Mutating a minibinder against Streptococcus N-acetylmannosamine kinase

The starting design was a 67-residue minibinder with one helix and five strands, both helix and strands lying against Streptococcus N-acetylmannosamine kinase. All structures and binding effects here are model predictions, and experiments might show something different.

Target sequence: MSELLAHPELENAACAVIGTGIGGALIVNGRLHRGRHGLGGEFGYMLLSEPAESLGNWSLLASTGSLVRSVQASTGSSDWNGRKIYQAAAAGDEICQAAIGEMNRQLAKGLLNIQYLFDPDRISLGGSISQNPDFIKGVQEAVAAYVDRYEEYTLAPKIAACTYQAEANLYGALVNWLQEEEQWPHFQA

Starting binder: GKTTMKKEIPVEVSMQLIVLLMKEFPDYTVEQNKKGYYVVTIYNGNKTVTLEQIDKDTALLTLEKEN

Modelled complex:
Amino acid sequence: MSELLAHPELENAACAVIGTGIGGALIVNGRLHRGRHGLGGEFGYMLLSEPAESLGNWSLLASTGSLVRSVQASTGSSDWNGRKIYQAAAAGDEICQAAIGEMNRQLAKGLLNIQYLFDPDRISLGGSISQNPDFIKGVQEAVAAYVDRYEEYTLAPKIAACTYQAEANLYGALVNWLQEEEQWPHFQA
Amino acid sequence: GKTTMKKEIPVEVSMQLIVLLMKEFPDYTVEQNKKGYYVVTIYNGNKTVTLEQIDKDTALLTLEKEN
Repeated sequence: MSELLAHPELENAACAVIGTGIGGALIVNGRLHRGRHGLGGEFGYMLLSEPAESLGNWSLLASTGSLVRSVQASTGSSDWNGRKIYQAAAAGDEICQAAIGEMNRQLAKGLLNIQYLFDPDRISLGGSISQNPDFIKGVQEAVAAYVDRYEEYTLAPKIAACTYQAEANLYGALVNWLQEEEQWPHFQA
Repeated sequence: GKTTMKKEIPVEVSMQLIVLLMKEFPDYTVEQNKKGYYVVTIYNGNKTVTLEQIDKDTALLTLEKEN
């Protein structure tokens, strides 16, 4: 009986890394959830049922890769990345503004699905795009719009951004060290 | 011998690293520590990277190399 009271605050969290596609991880009561086949947390495979526009999983609709491909197709130029798209949108480019809006809408759908399937304390967004405060703000606004529109949705996900600079430097250093690097990774305090 | 480096990082950073490292390095284990938090160990040759959640906000990153 008393043992059950010893663990009241076990962690429940979800993470989505937004890049070329979407990767994810899910913590349920302190445990990294892997599921029967190791697919726990594979949020990029969520089907969002968008048949008229594209194959409809979250990774294909809501990633930085999807954003870049959309703008490349609309402009006929391959000289785009997420940073340039956000800069152009801030300068008034309507194609880039529309592409960001669509990405945010698809991100919000997936974030609401994660919230209502797993009820985490928070959902962390990673990837280089998460360093842009306009990205985080736009995603939060898109989630809020769904919550405001539909009375059944009474809880908006708590969304946090990871500091990309620290994550990117650390990830690269760990990969280099694991593969062939003889020097220990240099970590910022 | 064995050499070791350790660093505390935010749990959010640890989770992002887990997502990224597990895609790149298929040889890993997932366990729980005594508090019930995750412990993920990534293996490549004579090297390991361990990411262990130690409280609600903090994870411990451990790098080990067999010499």

The binder's helix ran along target strand residues C15, V17 and I27 and the target helix bearing Y171 and L174. The binder's strands reached target W177, L178, W184 and F187 on one side and R31, L32 and R34 on the other. Each candidate was made from, and compared with, the parent, meaning the best design up to that point. Mutations always refer to the binder.

As a result of L17->K + F25->Y, much of the predicted affinity was lost. Binder L17 had sat against target L170, Y171 and L174, and binder F25 against target V175, L178 and Q179. The candidate could not be placed reliably, so there were no new contacts to read. A charge in that greasy patch is a plausible cause, though the tyrosine may have contributed.

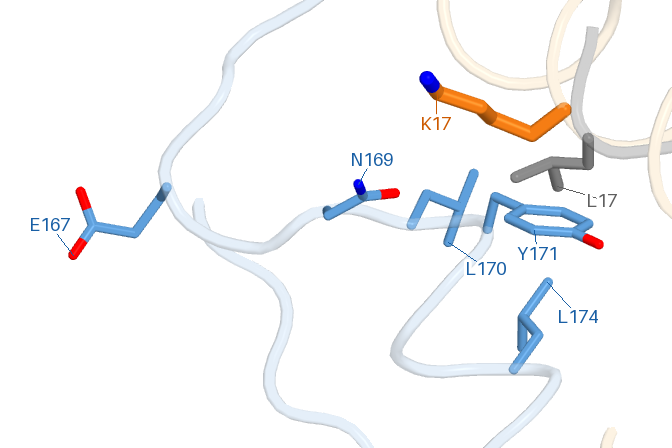
L17->K near target L170, Y171 and L174, with the old side chain gray, the new one orange and target residues blue. In every panel, a dashed line is a polar contact in that particular model; the text goes by what most predictions agree on, which may be fewer bonds.

In silico, M15->L + M22->E raised affinity for the target. Leucine kept the methionine's contacts with target C15 and I27 while giving up A13 and A14. Binder position 22 traded contact with target L32 for a salt bridge to target R34. Binder L20 also reached target V17, and a backbone hydrogen bond between binder Y38 and target G30 disappeared. The new charge pair may explain the gain, but neither mutation was tested alone. This became the parent.

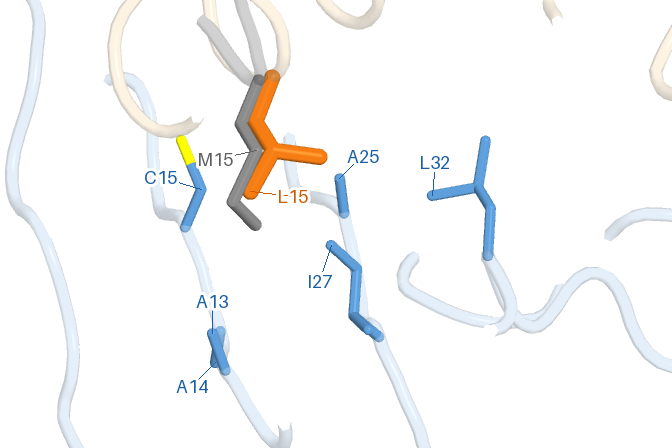
M15->L near target C15, I27 and L32.

The Q16->E + N44->V variant was predicted to bind far worse. Binder Q16 had touched target C15, C162 and E167, while binder N44 hydrogen-bonded to the backbone of target L178. Valine's side chain cannot make that bond, and glutamate adds a charge, but with no trustworthy model of the complex, this candidate could not separate the two effects.

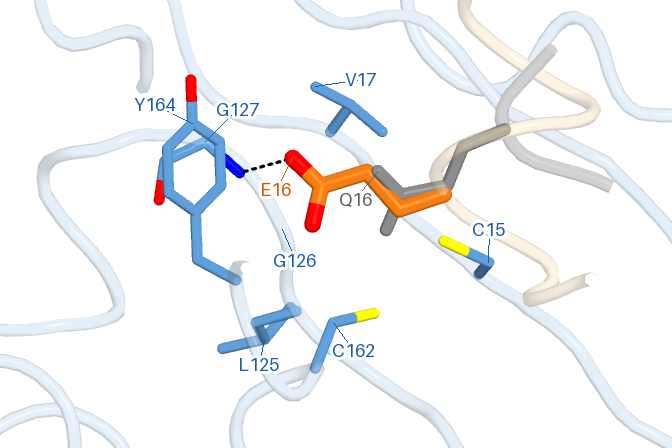
Q16->E near target C15, V17, G127 and C162.

As for K7->M, the binder ended up with about the same predicted affinity. Lysine already leaned on target F187, and methionine kept that contact and added target L170. The extra nonpolar contact brought no evident benefit, so the parent stayed.

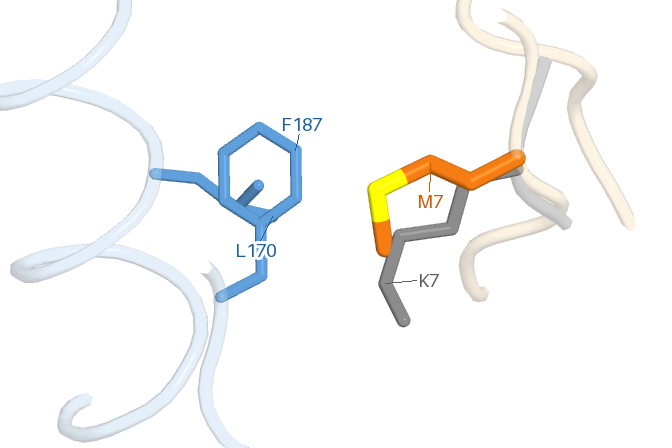
K7->M beside target L170 and F187.

With T48->S + Q53->R, predicted binding improved. Binder position 48 only grazed target W177 either way, whereas position 53 turned a hydrogen bond with target E11 into a salt bridge. Binder E12 also paired with target R122, although binder K47 and K65 lost polar links to target E181 and E182. Arginine facing an acid seems the likelier contributor, but both mutations went forward together in the new parent.

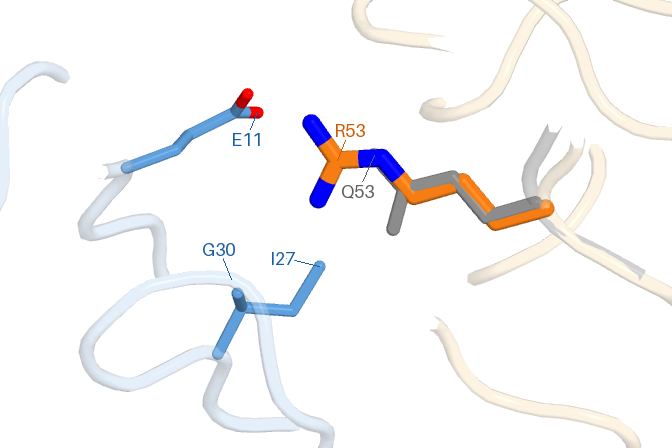
Q53->R near target E11, I27 and G30.

As a result of F25->N, predicted affinity fell sharply. The phenylalanine ring had covered target V175, L178 and Q179, and asparagine merely brushed L178. A few contacts gained elsewhere did not compensate. Since this was a single mutation, it is good evidence that this binder loop position needs a large nonpolar side chain.

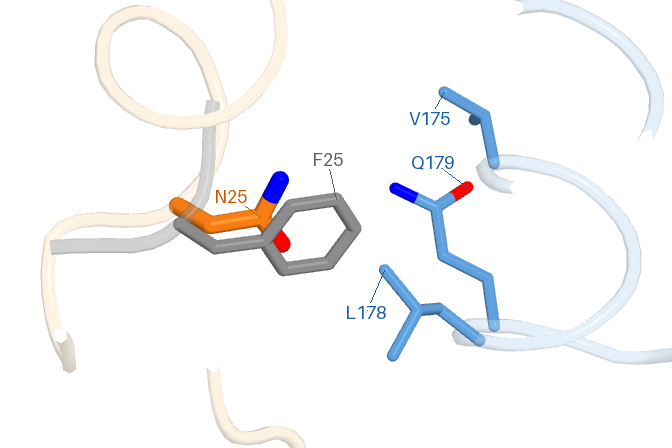
F25->N beside target V175, L178 and Q179.

In silico, L21->R + R53->L lowered affinity greatly. Binder L21 had nestled against target Y171 and L174, but arginine hardly reached Y171. Leucine at binder position 53 touched target E11 and G30 without the salt bridge, and binder E22 ended up near the like charge of target E42. Each mutation removed a well-matched interaction, so either could account for the loss.

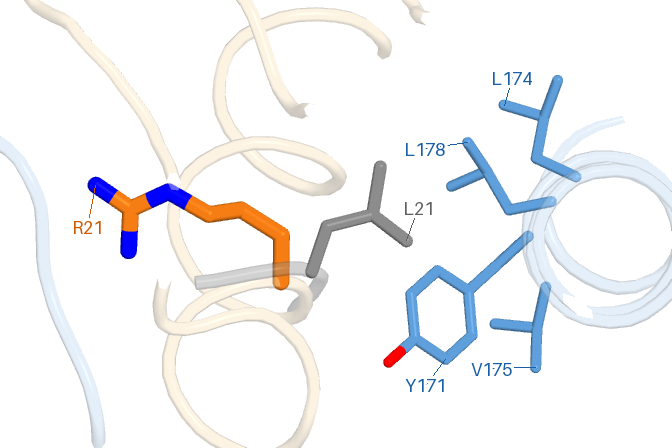
L21->R near target Y171, L174, V175 and L178.

The L17->E + E64->D variant bound far worse in the prediction. No dependable bound arrangement emerged. Binder E64 had been marginal, just skimming target W177, so suspicion falls on replacing the leucine that met target L170, Y171 and L174. Both charges had now fared badly there, each alongside another mutation, which fits the high cost of stripping water from a charged group.

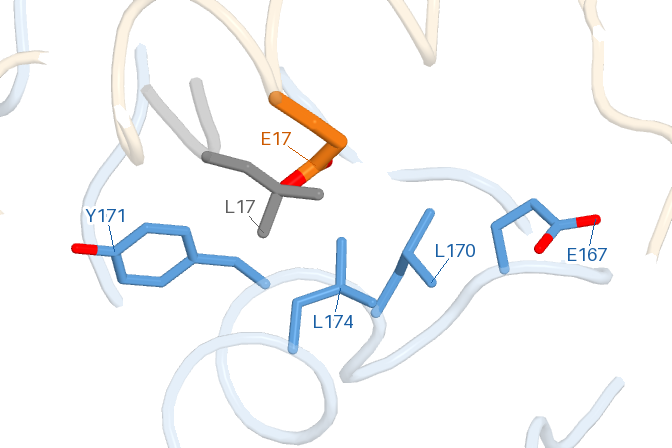
L17->E near target E167, L170, Y171 and L174.

As for Y38->E, computed binding ended up about where it had been. Tyrosine had touched target I27 and L32, and glutamate kept only L32. Meanwhile binder Q16 exchanged contact with target E167 for a hydrogen bond to the target G127 backbone. The aromatic ring appeared dispensable, but the mutation was not kept.

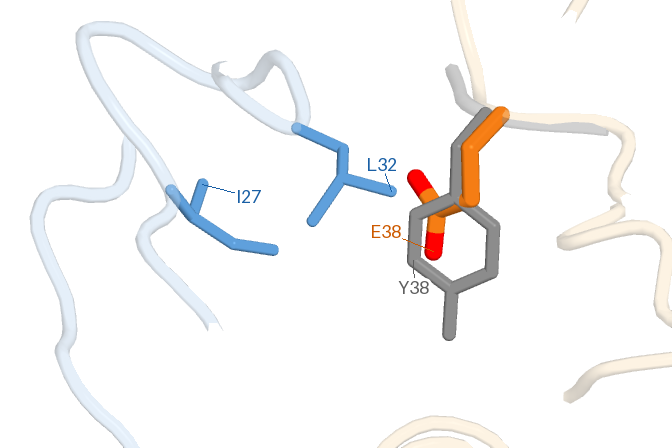
Y38->E beside target I27 and L32.

With K7->I + Q16->P, predicted binding weakened. Isoleucine still met target F187. Proline kept target C15, C162 and E167 but lost V17 and G126, and binder L61 slipped off target L170. Proline lacks the backbone NH that a helix uses for hydrogen bonding, so it is the likelier culprit, especially as position 7 had tolerated methionine.

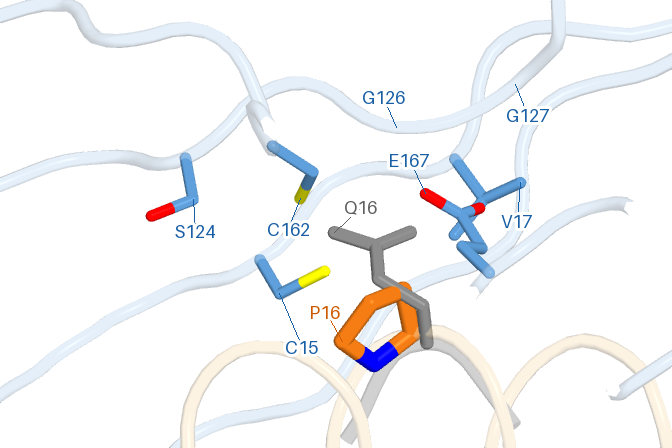
Q16->P near target C15, V17, G126 and C162.

As a result of T3->V + E24->Q, predicted affinity was neither gained nor lost. Binder position 3 lost its hold on target W184. Position 24 moved its hydrogen bond from target Q179 to Y171 and picked up V175. These trades may have cancelled, or neither contact mattered much, and the parent stood.

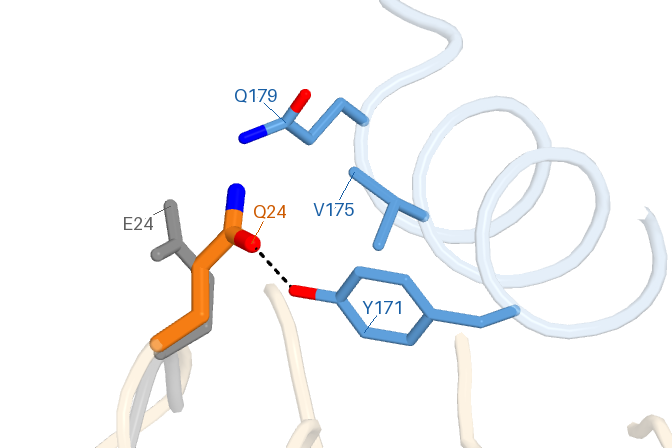
E24->Q near target Y171, V175 and Q179.

In silico, E24->F + L63->N cut affinity heavily. Phenylalanine lay against target V175 and Q179, giving up the hydrogen bond to Q179. Binder L63 had fitted among target L174, W177, W184 and P185, whereas asparagine retained only W177, and binder M5 came away from target W184 and F187. A polar amide probably loosened this whole hydrophobic cluster, though the phenylalanine cannot be cleared.

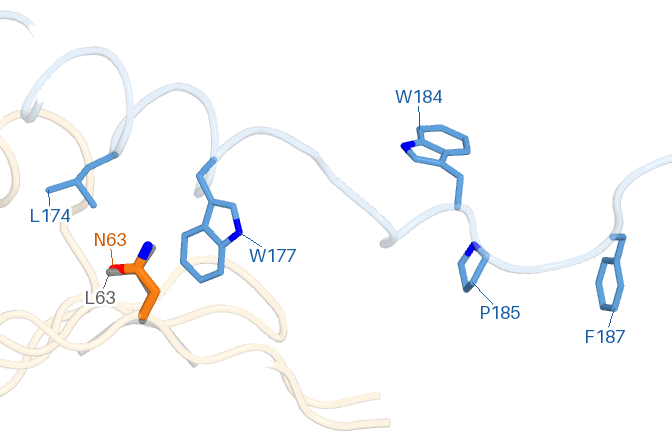
L63->N among target L174, W177, W184, P185 and F187.

The L63->M variant was expected to bind about as well as the parent, and was not kept. Methionine held target L174 and W177 while losing W184 and P185. Set beside the asparagine result, this suggests that nonpolar character matters more here than leucine's exact shape.

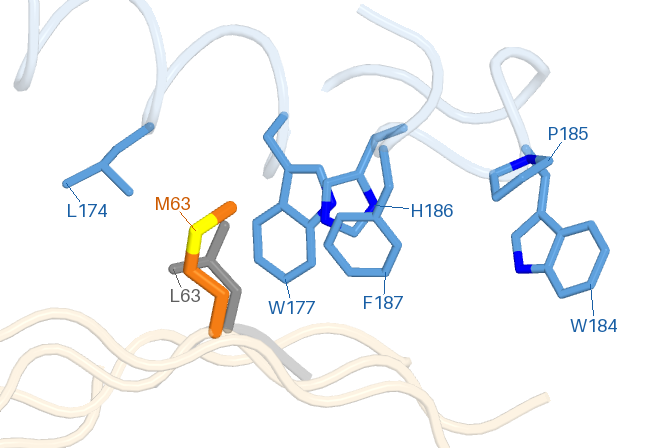
L63->M among target L174, W177, W184 and P185.

As for V19->A + E64->L, the binder ended up with weaker predicted binding. Binder V19 had covered target V17, G23, G24 and A25, and alanine reached only G24. Position 64 stayed peripheral, near target W177 and W184. Glycines and alanine offer little bulk of their own, so shrinking the valine probably left a gap. A new salt bridge from binder K23 to target E42 did not make up the loss.

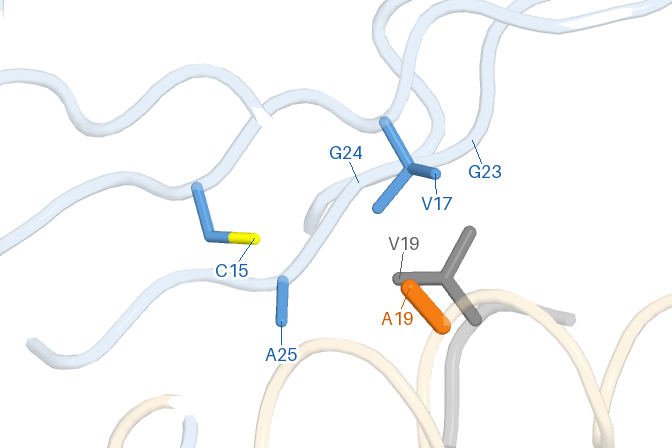
V19->A near target V17, G23, G24 and A25.

With Q16->E, modelled binding improved, and this became the parent. Glutamate kept contact with target V17, G126 and C162, left C15 and E167, and hydrogen-bonded to the backbone of target G127. Binder K7 gained a salt bridge to target E167, while binder L21 lost target L174. A carboxylate is a good acceptor for a backbone NH, which may explain part of the gain. The earlier loss with Q16->E + N44->V now pointed toward the valine or the combination, although the parent had changed in between.

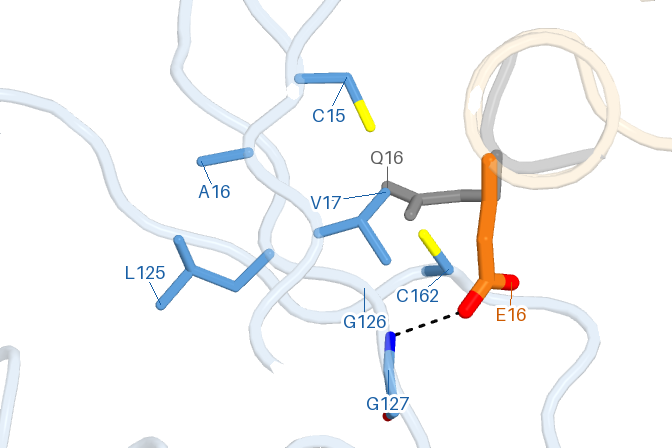
Q16->E near target V17, G126, G127 and C162.

As a result of K23->Y + R53->E, predicted affinity was lost. Binder K23 had skimmed target G23, and tyrosine found no lasting contact. Binder R53 was only lightly touching target E11, I27 and G30 in this parent, but glutamate put a negative charge right beside E11. Binder V30 also lost target R34. Repulsion is a reasonable, unisolated explanation, and the parent was retained.

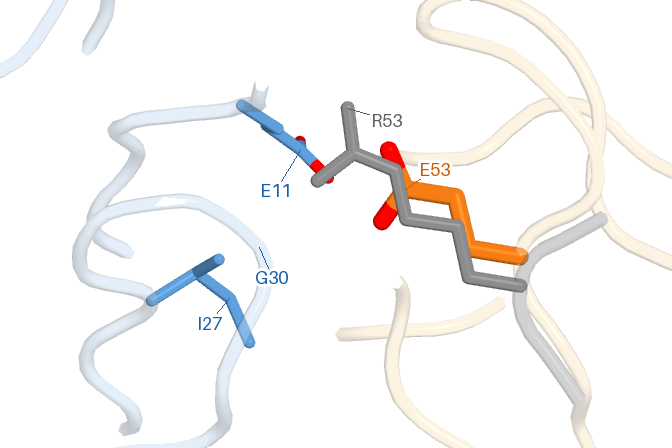
R53->E near target E11, I27 and G30.

The best design overall carried M15->L + Q16->E + M22->E + T48->S + Q53->R. It was predicted to bind far better than the start, with a confidently modelled interface.

Final binder: GKTTMKKEIPVEVSLELIVLLEKEFPDYTVEQNKKGYYVVTIYNGNKSVTLERIDKDTALLTLEKEN

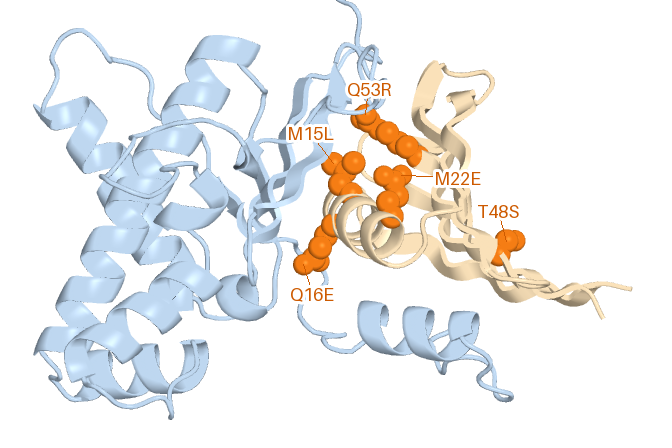
The whole final complex, with the target pale blue, the binder pale orange and side chains that differ from the start as orange spheres.

The predictions favor a hydrophobic grip on the target helix spanning L170 to Q179 and on nearby W184 and F187. On the binder, that means leucines at 17 and 21, phenylalanine at 25, and leucine or methionine at 63, with valine at 19 covering the target's glycine-rich strand and leucine at 15 against target C15 and I27. The evidence is most direct for binder F25, since the other unfavorable substitutions came in pairs.

Around that core, they favor polar groups with matching partners: binder E16 at the target G127 backbone, binder E22 at target R34, binder N44 at the target L178 backbone, and arginine at binder 53 near target E11, though that salt bridge did not persist in the final model. Binder positions 3, 7 and 38 looked tolerant. The predictions argue against charged or small polar residues in the hydrophobic core, proline in the binder's helix, shrinking binder V19, and an acid facing target E11.